# Designing a minibinder against an Enterobacterales acyl carrier protein

A serine at the start of a helix, directly after an aspartate, is the landmark of this site on an acyl carrier protein from Enterobacterales. In this family, that serine normally carries the phosphopantetheine arm that holds acyl chains.

Target sequence: MDTQKEILTVVLDVINGIKNTGFTPEIVDLEAFLGGELGVDSVEMLESWYEIEKRLNIKVNDGDKRGIYTLGDLVGTIEAHLPEDALKS

Starting design, a 71-residue minibinder: SSEEDEKLFERLLNLAVGIFKDFKRPERKWLRKKLGLEEDEEEAEEEVEVTEEERADIKKRVMRLFKRMKQ

A model of the two together, with the target as the first chain:
Amino acid sequence: MDTQKEILTVVLDVINGIKNTGFTPEIVDLEAFLGGELGVDSVEMLESWYEIEKRLNIKVNDGDKRGIYTLGDLVGTIEAHLPEDALKS
Amino acid sequence: SSEEDEKLFERLLNLAVGIFKDFKRPERKWLRKKLGLEEDEEEAEEEVEVTEEERADIKKRVMRLFKRMKQ
Repeated sequence: MDTQKEILTVVLDVINGIKNTGFTPEIVDLEAFLGGELGVDSVEMLESWYEIEKRLNIKVNDGDKRGIYTLGDLVGTIEAHLPEDALKS
Repeated sequence: SSEEDEKLFERLLNLAVGIFKDFKRPERKWLRKKLGLEEDEEEAEEEVEVTEEERADIKKRVMRLFKRMKQ
């Protein structure tokens, strides 16, 4: 698991389910703003985090959920919190 | 317990408000982060205050999310 593309796929699946959109890794720009082009607001972001943490079985502290502006920021933060076992595969 | 629930709800609300602030005019914040510049008082002064209406709306929506999470 757990190339950046796999993380991006999970993130977009979560966002698509909440927003009823059709974003895919092939069409998105990692520099797109979550609250801009992707249209995610703060509460939806909270819901997204809940679903992401569940699917990936990770826990991200609240401080690390701040300062995330773009899709790429989100993917990078998630990658940093993946369990050591996932990184070895 | 109700005390643990209240603490969790407050934590979620605080996070949602913080993300709301992060999402207001994010371009300069993102650029400063990308360049390694620390946030300073100038950036804090430019953060828009969360209005009473905005906070109330966020609170209602966080309450709904919180109830779903508890089910």

All structures and outcomes here are computed rather than measured, with each mutation's effect inferred from a predicted interface.

In the starting model, binder helix 1 runs past the target's serine, S42, over its hydrophobic M45 and L46, and toward the loops bearing its F33, R66 and Y69. Binder helix 3 lies along target V43, E47 and Y50.

## Round 1: G18S

Binder G18, in helix 1, has no side chain and hydrogen bonds to target R66 through its backbone. Of the starting design and the G18S variant, neither is predicted to be the better binder, so glycine stays.

The serine rests against target R66 and also hydrogen bonds to it. Exchanging one polar link for another probably gains little.

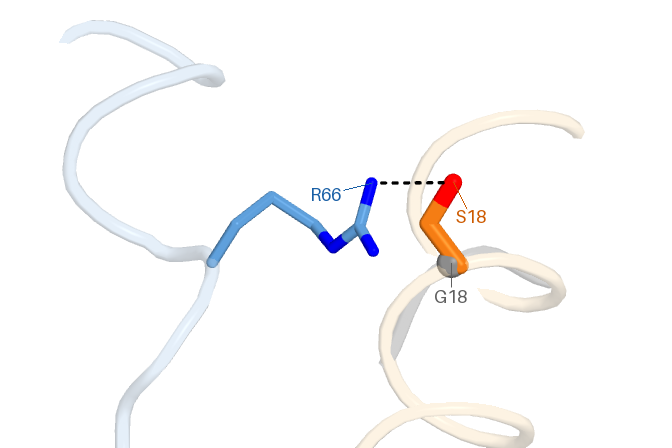
Binder G18S beside target R66, with the old side chain in gray, the new one in orange and target residues in blue. The close-ups each come from a single predicted structure, whose polar contacts are dashed; the text counts only contacts that most of the models share.

## Round 2: D22W and K33N

In binder helix 1, D22 forms a salt bridge with target R66, hydrogen bonds to the backbone of target G67 and touches target Y69. Binder K33 also bonds to that backbone. The predicted grip of the D22W and K33N variant loosens, and the pair is dropped.

The tryptophan lies against the same target residues without the salt bridge or hydrogen bond, and the asparagine makes no lasting contact. Losing polar links to this loop is a plausible cause, though the mutations are not tested separately.

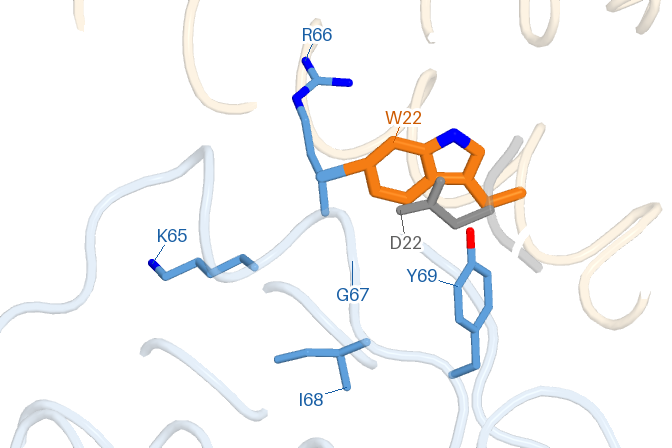
Binder D22W with target R66, G67 and Y69.

## Round 3: P26Y

Binder P26 sits in helix 1 against the rings of target F33 and Y69. With P26Y introduced, the predicted affinity rises, and this variant becomes the best design so far.

The tyrosine touches the same rings while neighboring contacts shift. Binder F23 gains target F33 and leaves target D41, binder A16 reaches target L46, and binder K29 and W30 leave target Y69. Proline lacks the backbone NH that helices use for hydrogen bonding, so the benefit may come more from removing it than from adding tyrosine.

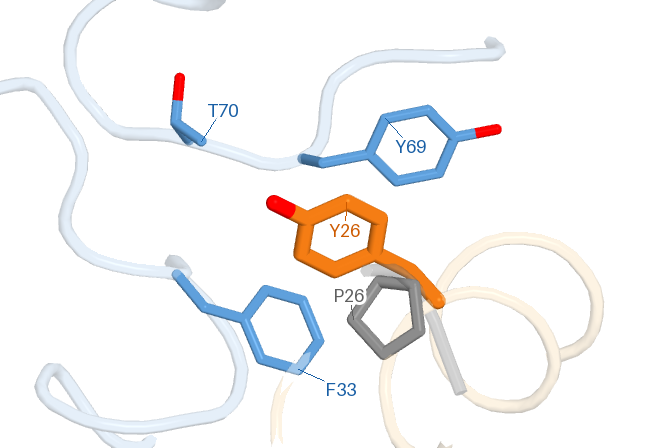
Binder P26Y with target F33, Y69 and T70.

## Round 4: I19W and F23M

In binder helix 1, I19 covers target S42 and M45, while binder F23 meets target F33, L34, G35 and M45. Between the best design so far and the I19W and F23M variant, the better predicted binder is the former, which is kept.

The tryptophan reaches further, to target L46, W49 and K65, but the methionine gives up target L34 and G35. Binder L15 also loses target K65 and R66, and binder D22 loses its bond to target G67. Extra bulk at 19 may displace useful neighbors, or the ring at 23 may be missed.

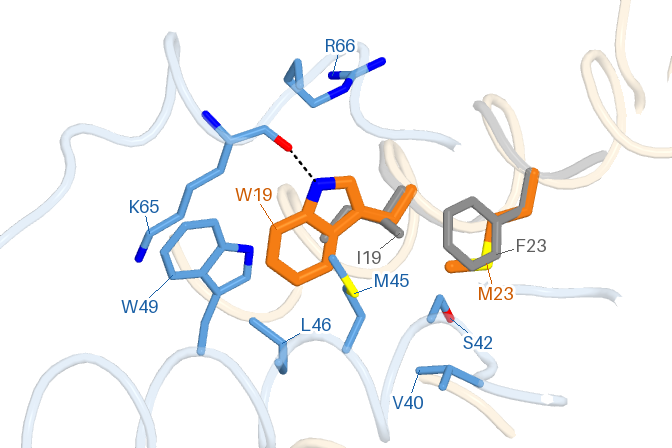
Binder I19W and F23M with target S42, M45, L46, W49 and K65.

## Round 5: Y26R and W30A

Binder Y26 touches target F33 and Y69. A turn along helix 1, binder W30 now lies on target F33, G36 and E37, hydrogen bonding to the last. The modelled grip of the Y26R and W30A variant neither tightens nor loosens, and neither mutation is kept.

The arginine still meets target F33 and Y69, whereas the alanine has no stable contact. Arginine's long side chain can apparently stand in for a ring here, and the tryptophan may contribute less than its contacts suggest.

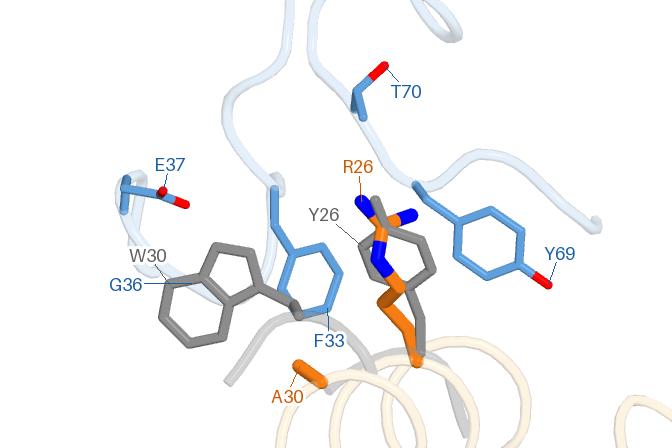
Binder Y26R and W30A with target F33, G36, E37 and Y69.

## Round 6: W30A and K67M

W30A again removes the binder ring lying on target F33, G36 and E37, while K67M changes a helix 3 lysine with no regular target partner. With both introduced, the computed affinity holds steady, and the design stays as it is.

Neither new side chain engages the target. Together with round 5, this suggests that binder W30 is dispensable, although W30A is not tested alone.

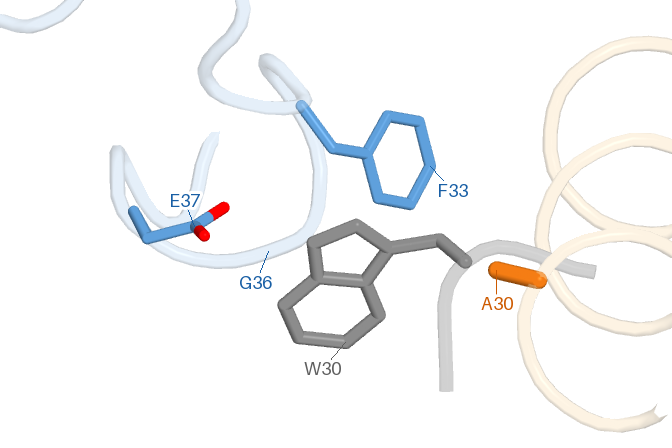
Binder W30A with target F33, G36 and E37.

## Round 7: K7R

Binder K7, early in helix 1, makes no sustained contact with the target. Neither the K7R variant nor the best design so far is predicted to bind better than the other, so lysine remains.

The arginine also stays off the interface and carries the same charge, which probably explains the tie.

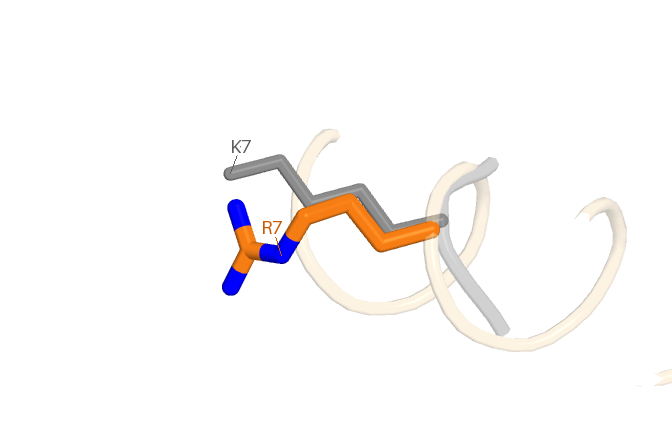
Binder K7R, with no target residue near enough to draw.

## Round 8: F23W and Y26P

Binder F23 fits against target F33, L34, G35 and M45, and binder Y26 against target F33 and Y69. With F23W and Y26P, the predicted grip loosens, and the variant is set aside.

The tryptophan leaves target F33, adds target V40, D41 and Y69, and hydrogen bonds to the backbone of target I68. The proline keeps the tyrosine's partners. Because Y26P undoes the gain of round 3, it could explain the decline alone, leaving the effect of F23W unknown.

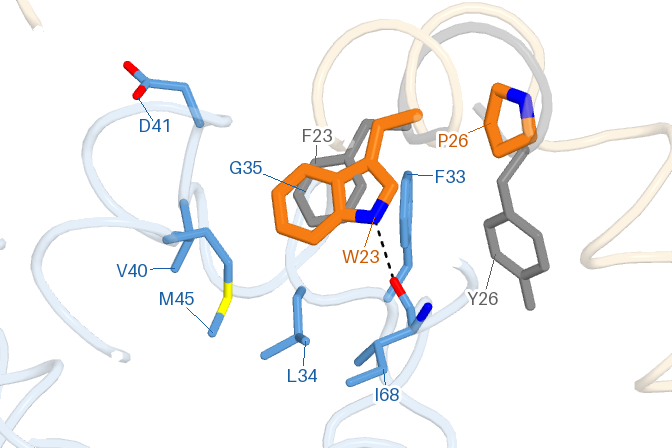
Binder F23W and Y26P with target F33, L34, G35, M45 and I68.

## Round 9: R61V and R68A

On binder helix 3, R61 forms a salt bridge with target D41 and touches target V43, while binder R68 pairs with target E47. With R61V and R68A introduced, the expected affinity falls, so both arginines stay.

The valine retains only target V43, and the alanine has no lasting partner. Shortening both side chains removes charge pairing along an acidic stretch of the target and offers nothing in exchange. That combined loss is the likely cause, but it does not show that either arginine is essential.

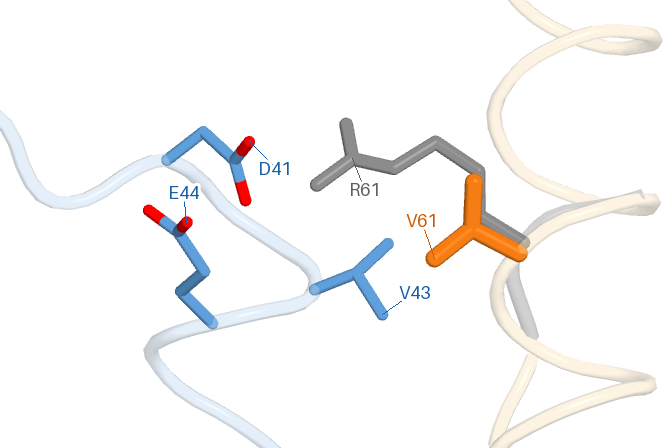
Binder R61V with target D41, V43 and E44.

## Round 10: L15W

Binder L15, in helix 1, nestles among target L46, D62, K65 and R66. Of the L15W variant and the best design so far, the latter is the stronger predicted binder, and leucine is retained.

The tryptophan keeps target L46 and K65 and reaches target W49, but loses target D62 and R66. Leucine appears to fit the space between a hydrophobic patch and the carbon stems of charged side chains better than a broad, rigid ring does.

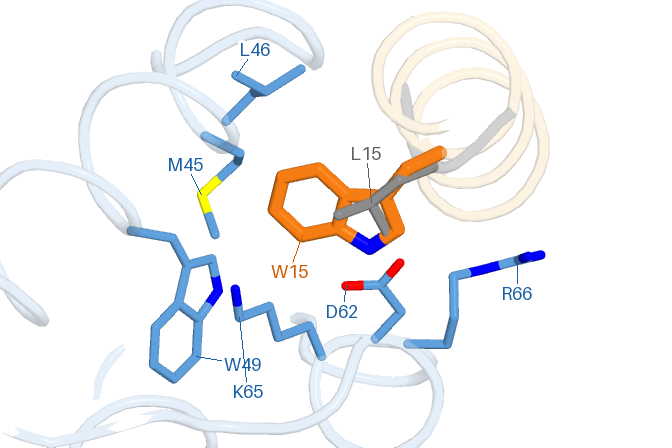
Binder L15W with target L46, W49, D62, K65 and R66.

## Round 11: E10L

Binder E10, in helix 1, has no consistent partner on the target. The E10L variant's computed grip is neither tighter nor looser, and the mutation is not carried forward.

The leucine finds no partner either. Added hydrophobic surface presumably helps little where the target does not cover it.

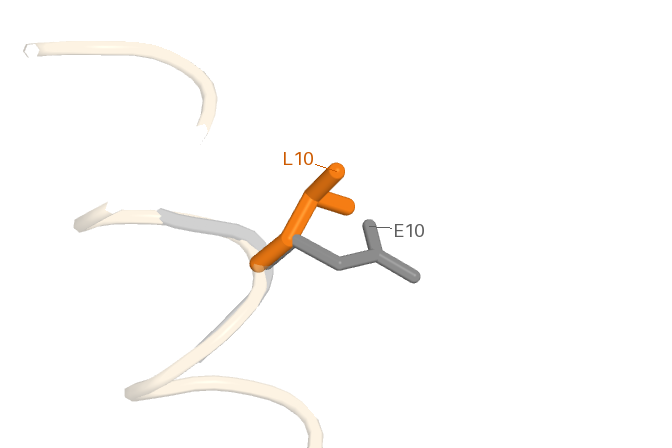
Binder E10L, with no target residue close enough to show.

## Round 12: R11M and Y26F

In binder helix 1, R11 forms a salt bridge with target D62 but also sits near the like charge of target K65. Binder Y26 rests on target F33 and Y69. With R11M and Y26F in place, the predicted affinity is about level, and neither is adopted.

The methionine only grazes target D62, while the phenylalanine keeps the ring contacts. The tyrosine hydroxyl seems unnecessary, and relief from charge repulsion may offset the lost salt bridge.

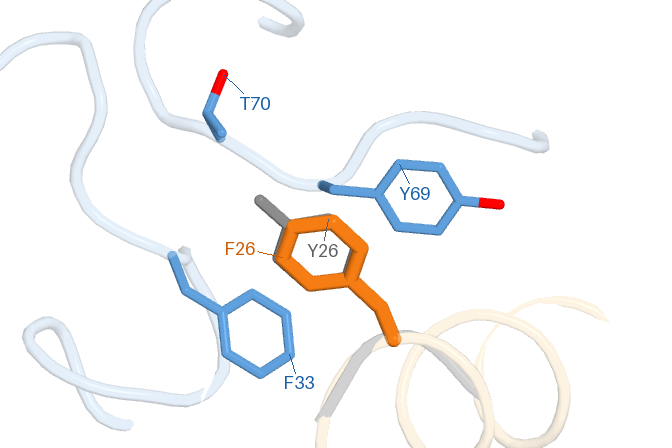
Binder Y26F with target F33, Y69 and T70.

## Round 13: L12M and R61H

Binder L12, in helix 1, touches target L46, and binder R61, in helix 3, engages target D41 and V43. Between the L12M and R61H variant and the best design so far, the prediction finds no better binder, so nothing changes.

The methionine still covers target L46. The histidine keeps target V43 but forms no salt bridge to target D41. That bridge therefore looks expendable, at least with binder R68 present, unless L12M is compensating for it.

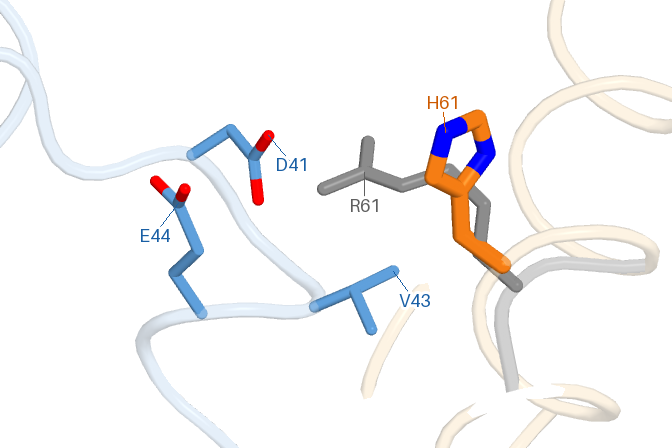
Binder R61H with target D41, V43 and E44.

## Round 14: Y26H

Y26H puts a smaller, more polar ring where binder Y26 meets target F33 and Y69. The variant's modelled grip neither tightens nor loosens, and tyrosine stays.

The histidine touches the same partners. Arginine and phenylalanine are also tolerated here in paired mutations, which supports the idea that avoiding proline matters more than the exact side chain.

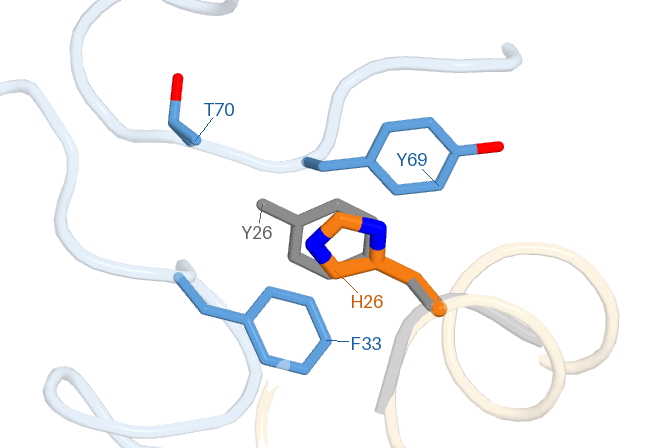
Binder Y26H with target F33, Y69 and T70.

## Round 15: D22E and R68Y

Binder D22, in helix 1, pairs with target R66 and bonds to the backbone of target G67. Binder R68, in helix 3, pairs with target E47. With D22E and R68Y introduced, the predicted affinity rises, and both join P26Y in the best design so far.

The glutamate, one carbon longer, preserves the polar links and also lies against target R66 and Y69. The tyrosine trades the salt bridge for contact with target Y50 and a hydrogen bond to target E51. Elsewhere, binder F23 gains target Y69, and binder G18 loses its bond to target R66. Closer packing combined with polar pairing may explain the gain, but neither mutation can be credited alone.

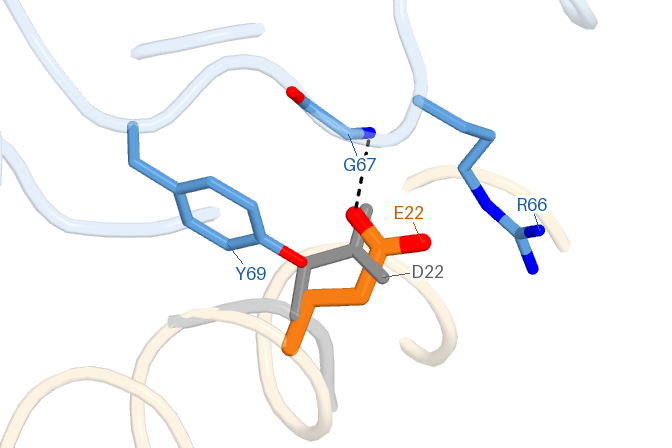
Binder D22E with target R66, G67 and Y69.

## Round 16: E22D and Y26P

Binder E22 engages target R66, G67 and Y69, and binder Y26 meets target F33 and Y69. E22D and Y26P restore the starting residues at these positions. The predicted grip loosens, and both reversions are discarded.

The aspartate keeps the salt bridge and hydrogen bond, and the proline still touches the rings, but binder F23 loses target F33 and Y69. Proline again accompanies a poorer result, so this round cannot establish whether the shorter acid costs anything.

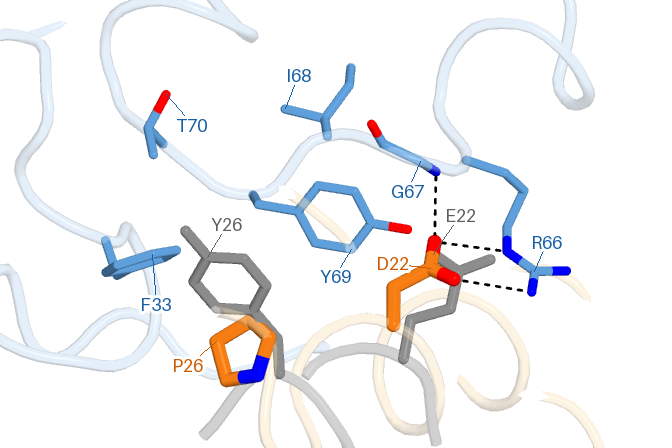
Binder E22D and Y26P with target F33, R66, G67 and Y69.

## Round 17: G18L

Binder G18, in helix 1, now only brushes target R66. The expected grip of the G18L variant is about unchanged, and glycine is kept.

The leucine settles against target R66, as serine does in round 1. There seems to be room for a side chain here, but little reward for supplying one.

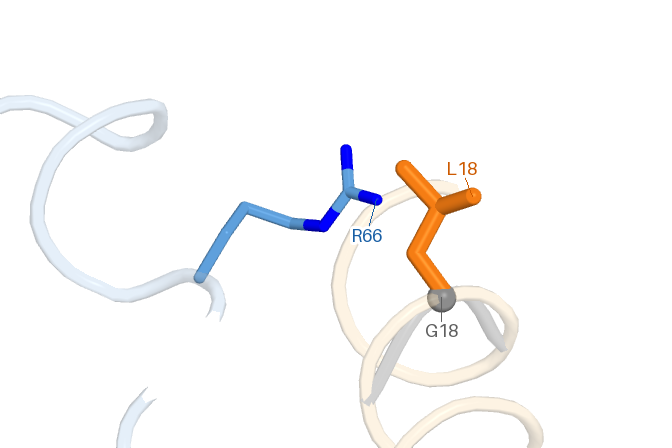
Binder G18L beside target R66.

## The final design: D22E, P26Y and R68Y

The best design overall comes from round 15. It is predicted to bind better than the starting design, and its interface is modelled with confidence.

Final sequence: SSEEDEKLFERLLNLAVGIFKEFKRYERKWLRKKLGLEEDEEEAEEEVEVTEEERADIKKRVMRLFKYMKQ

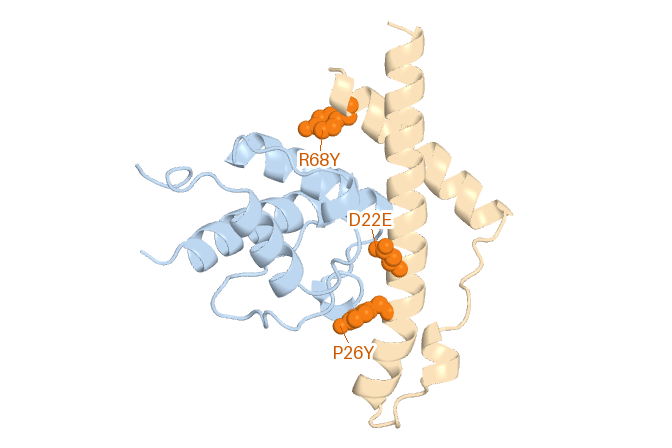
The whole final complex, with the target in pale blue, the binder in pale orange and the side chains changed by D22E, P26Y and R68Y as orange spheres.

## What this target wants from a binder

The predictions favor a helix 1 with moderately sized hydrophobic side chains at its center. Binder L12, L15, A16 and I19 cover the patch around target M45 and L46, with the backbone of binder A16 bonding to target S42. Binder F23 spans target M45 and the loops bearing target F33 and Y69. An acid at binder position 22 suits target R66 and the backbone of target G67. Binder position 26 accepts tyrosine or histidine, and apparently phenylalanine or arginine.

On helix 3, the favored design places binder V62 and L65 on target V43 and L46, respectively, and binder Y68 and M69 on target Y50. The tyrosine's benefit is seen only together with D22E. Binder R61 pairs with target D41, though histidine appears acceptable there. The changes tried at binder positions 7, 10, 18, 30 and 67 make little predicted difference.

The predictions argue most directly against proline at binder position 26 and tryptophan at 15. They also disfavor D22W with K33N, I19W with F23M, and trimming binder positions 61 and 68 to small side chains together.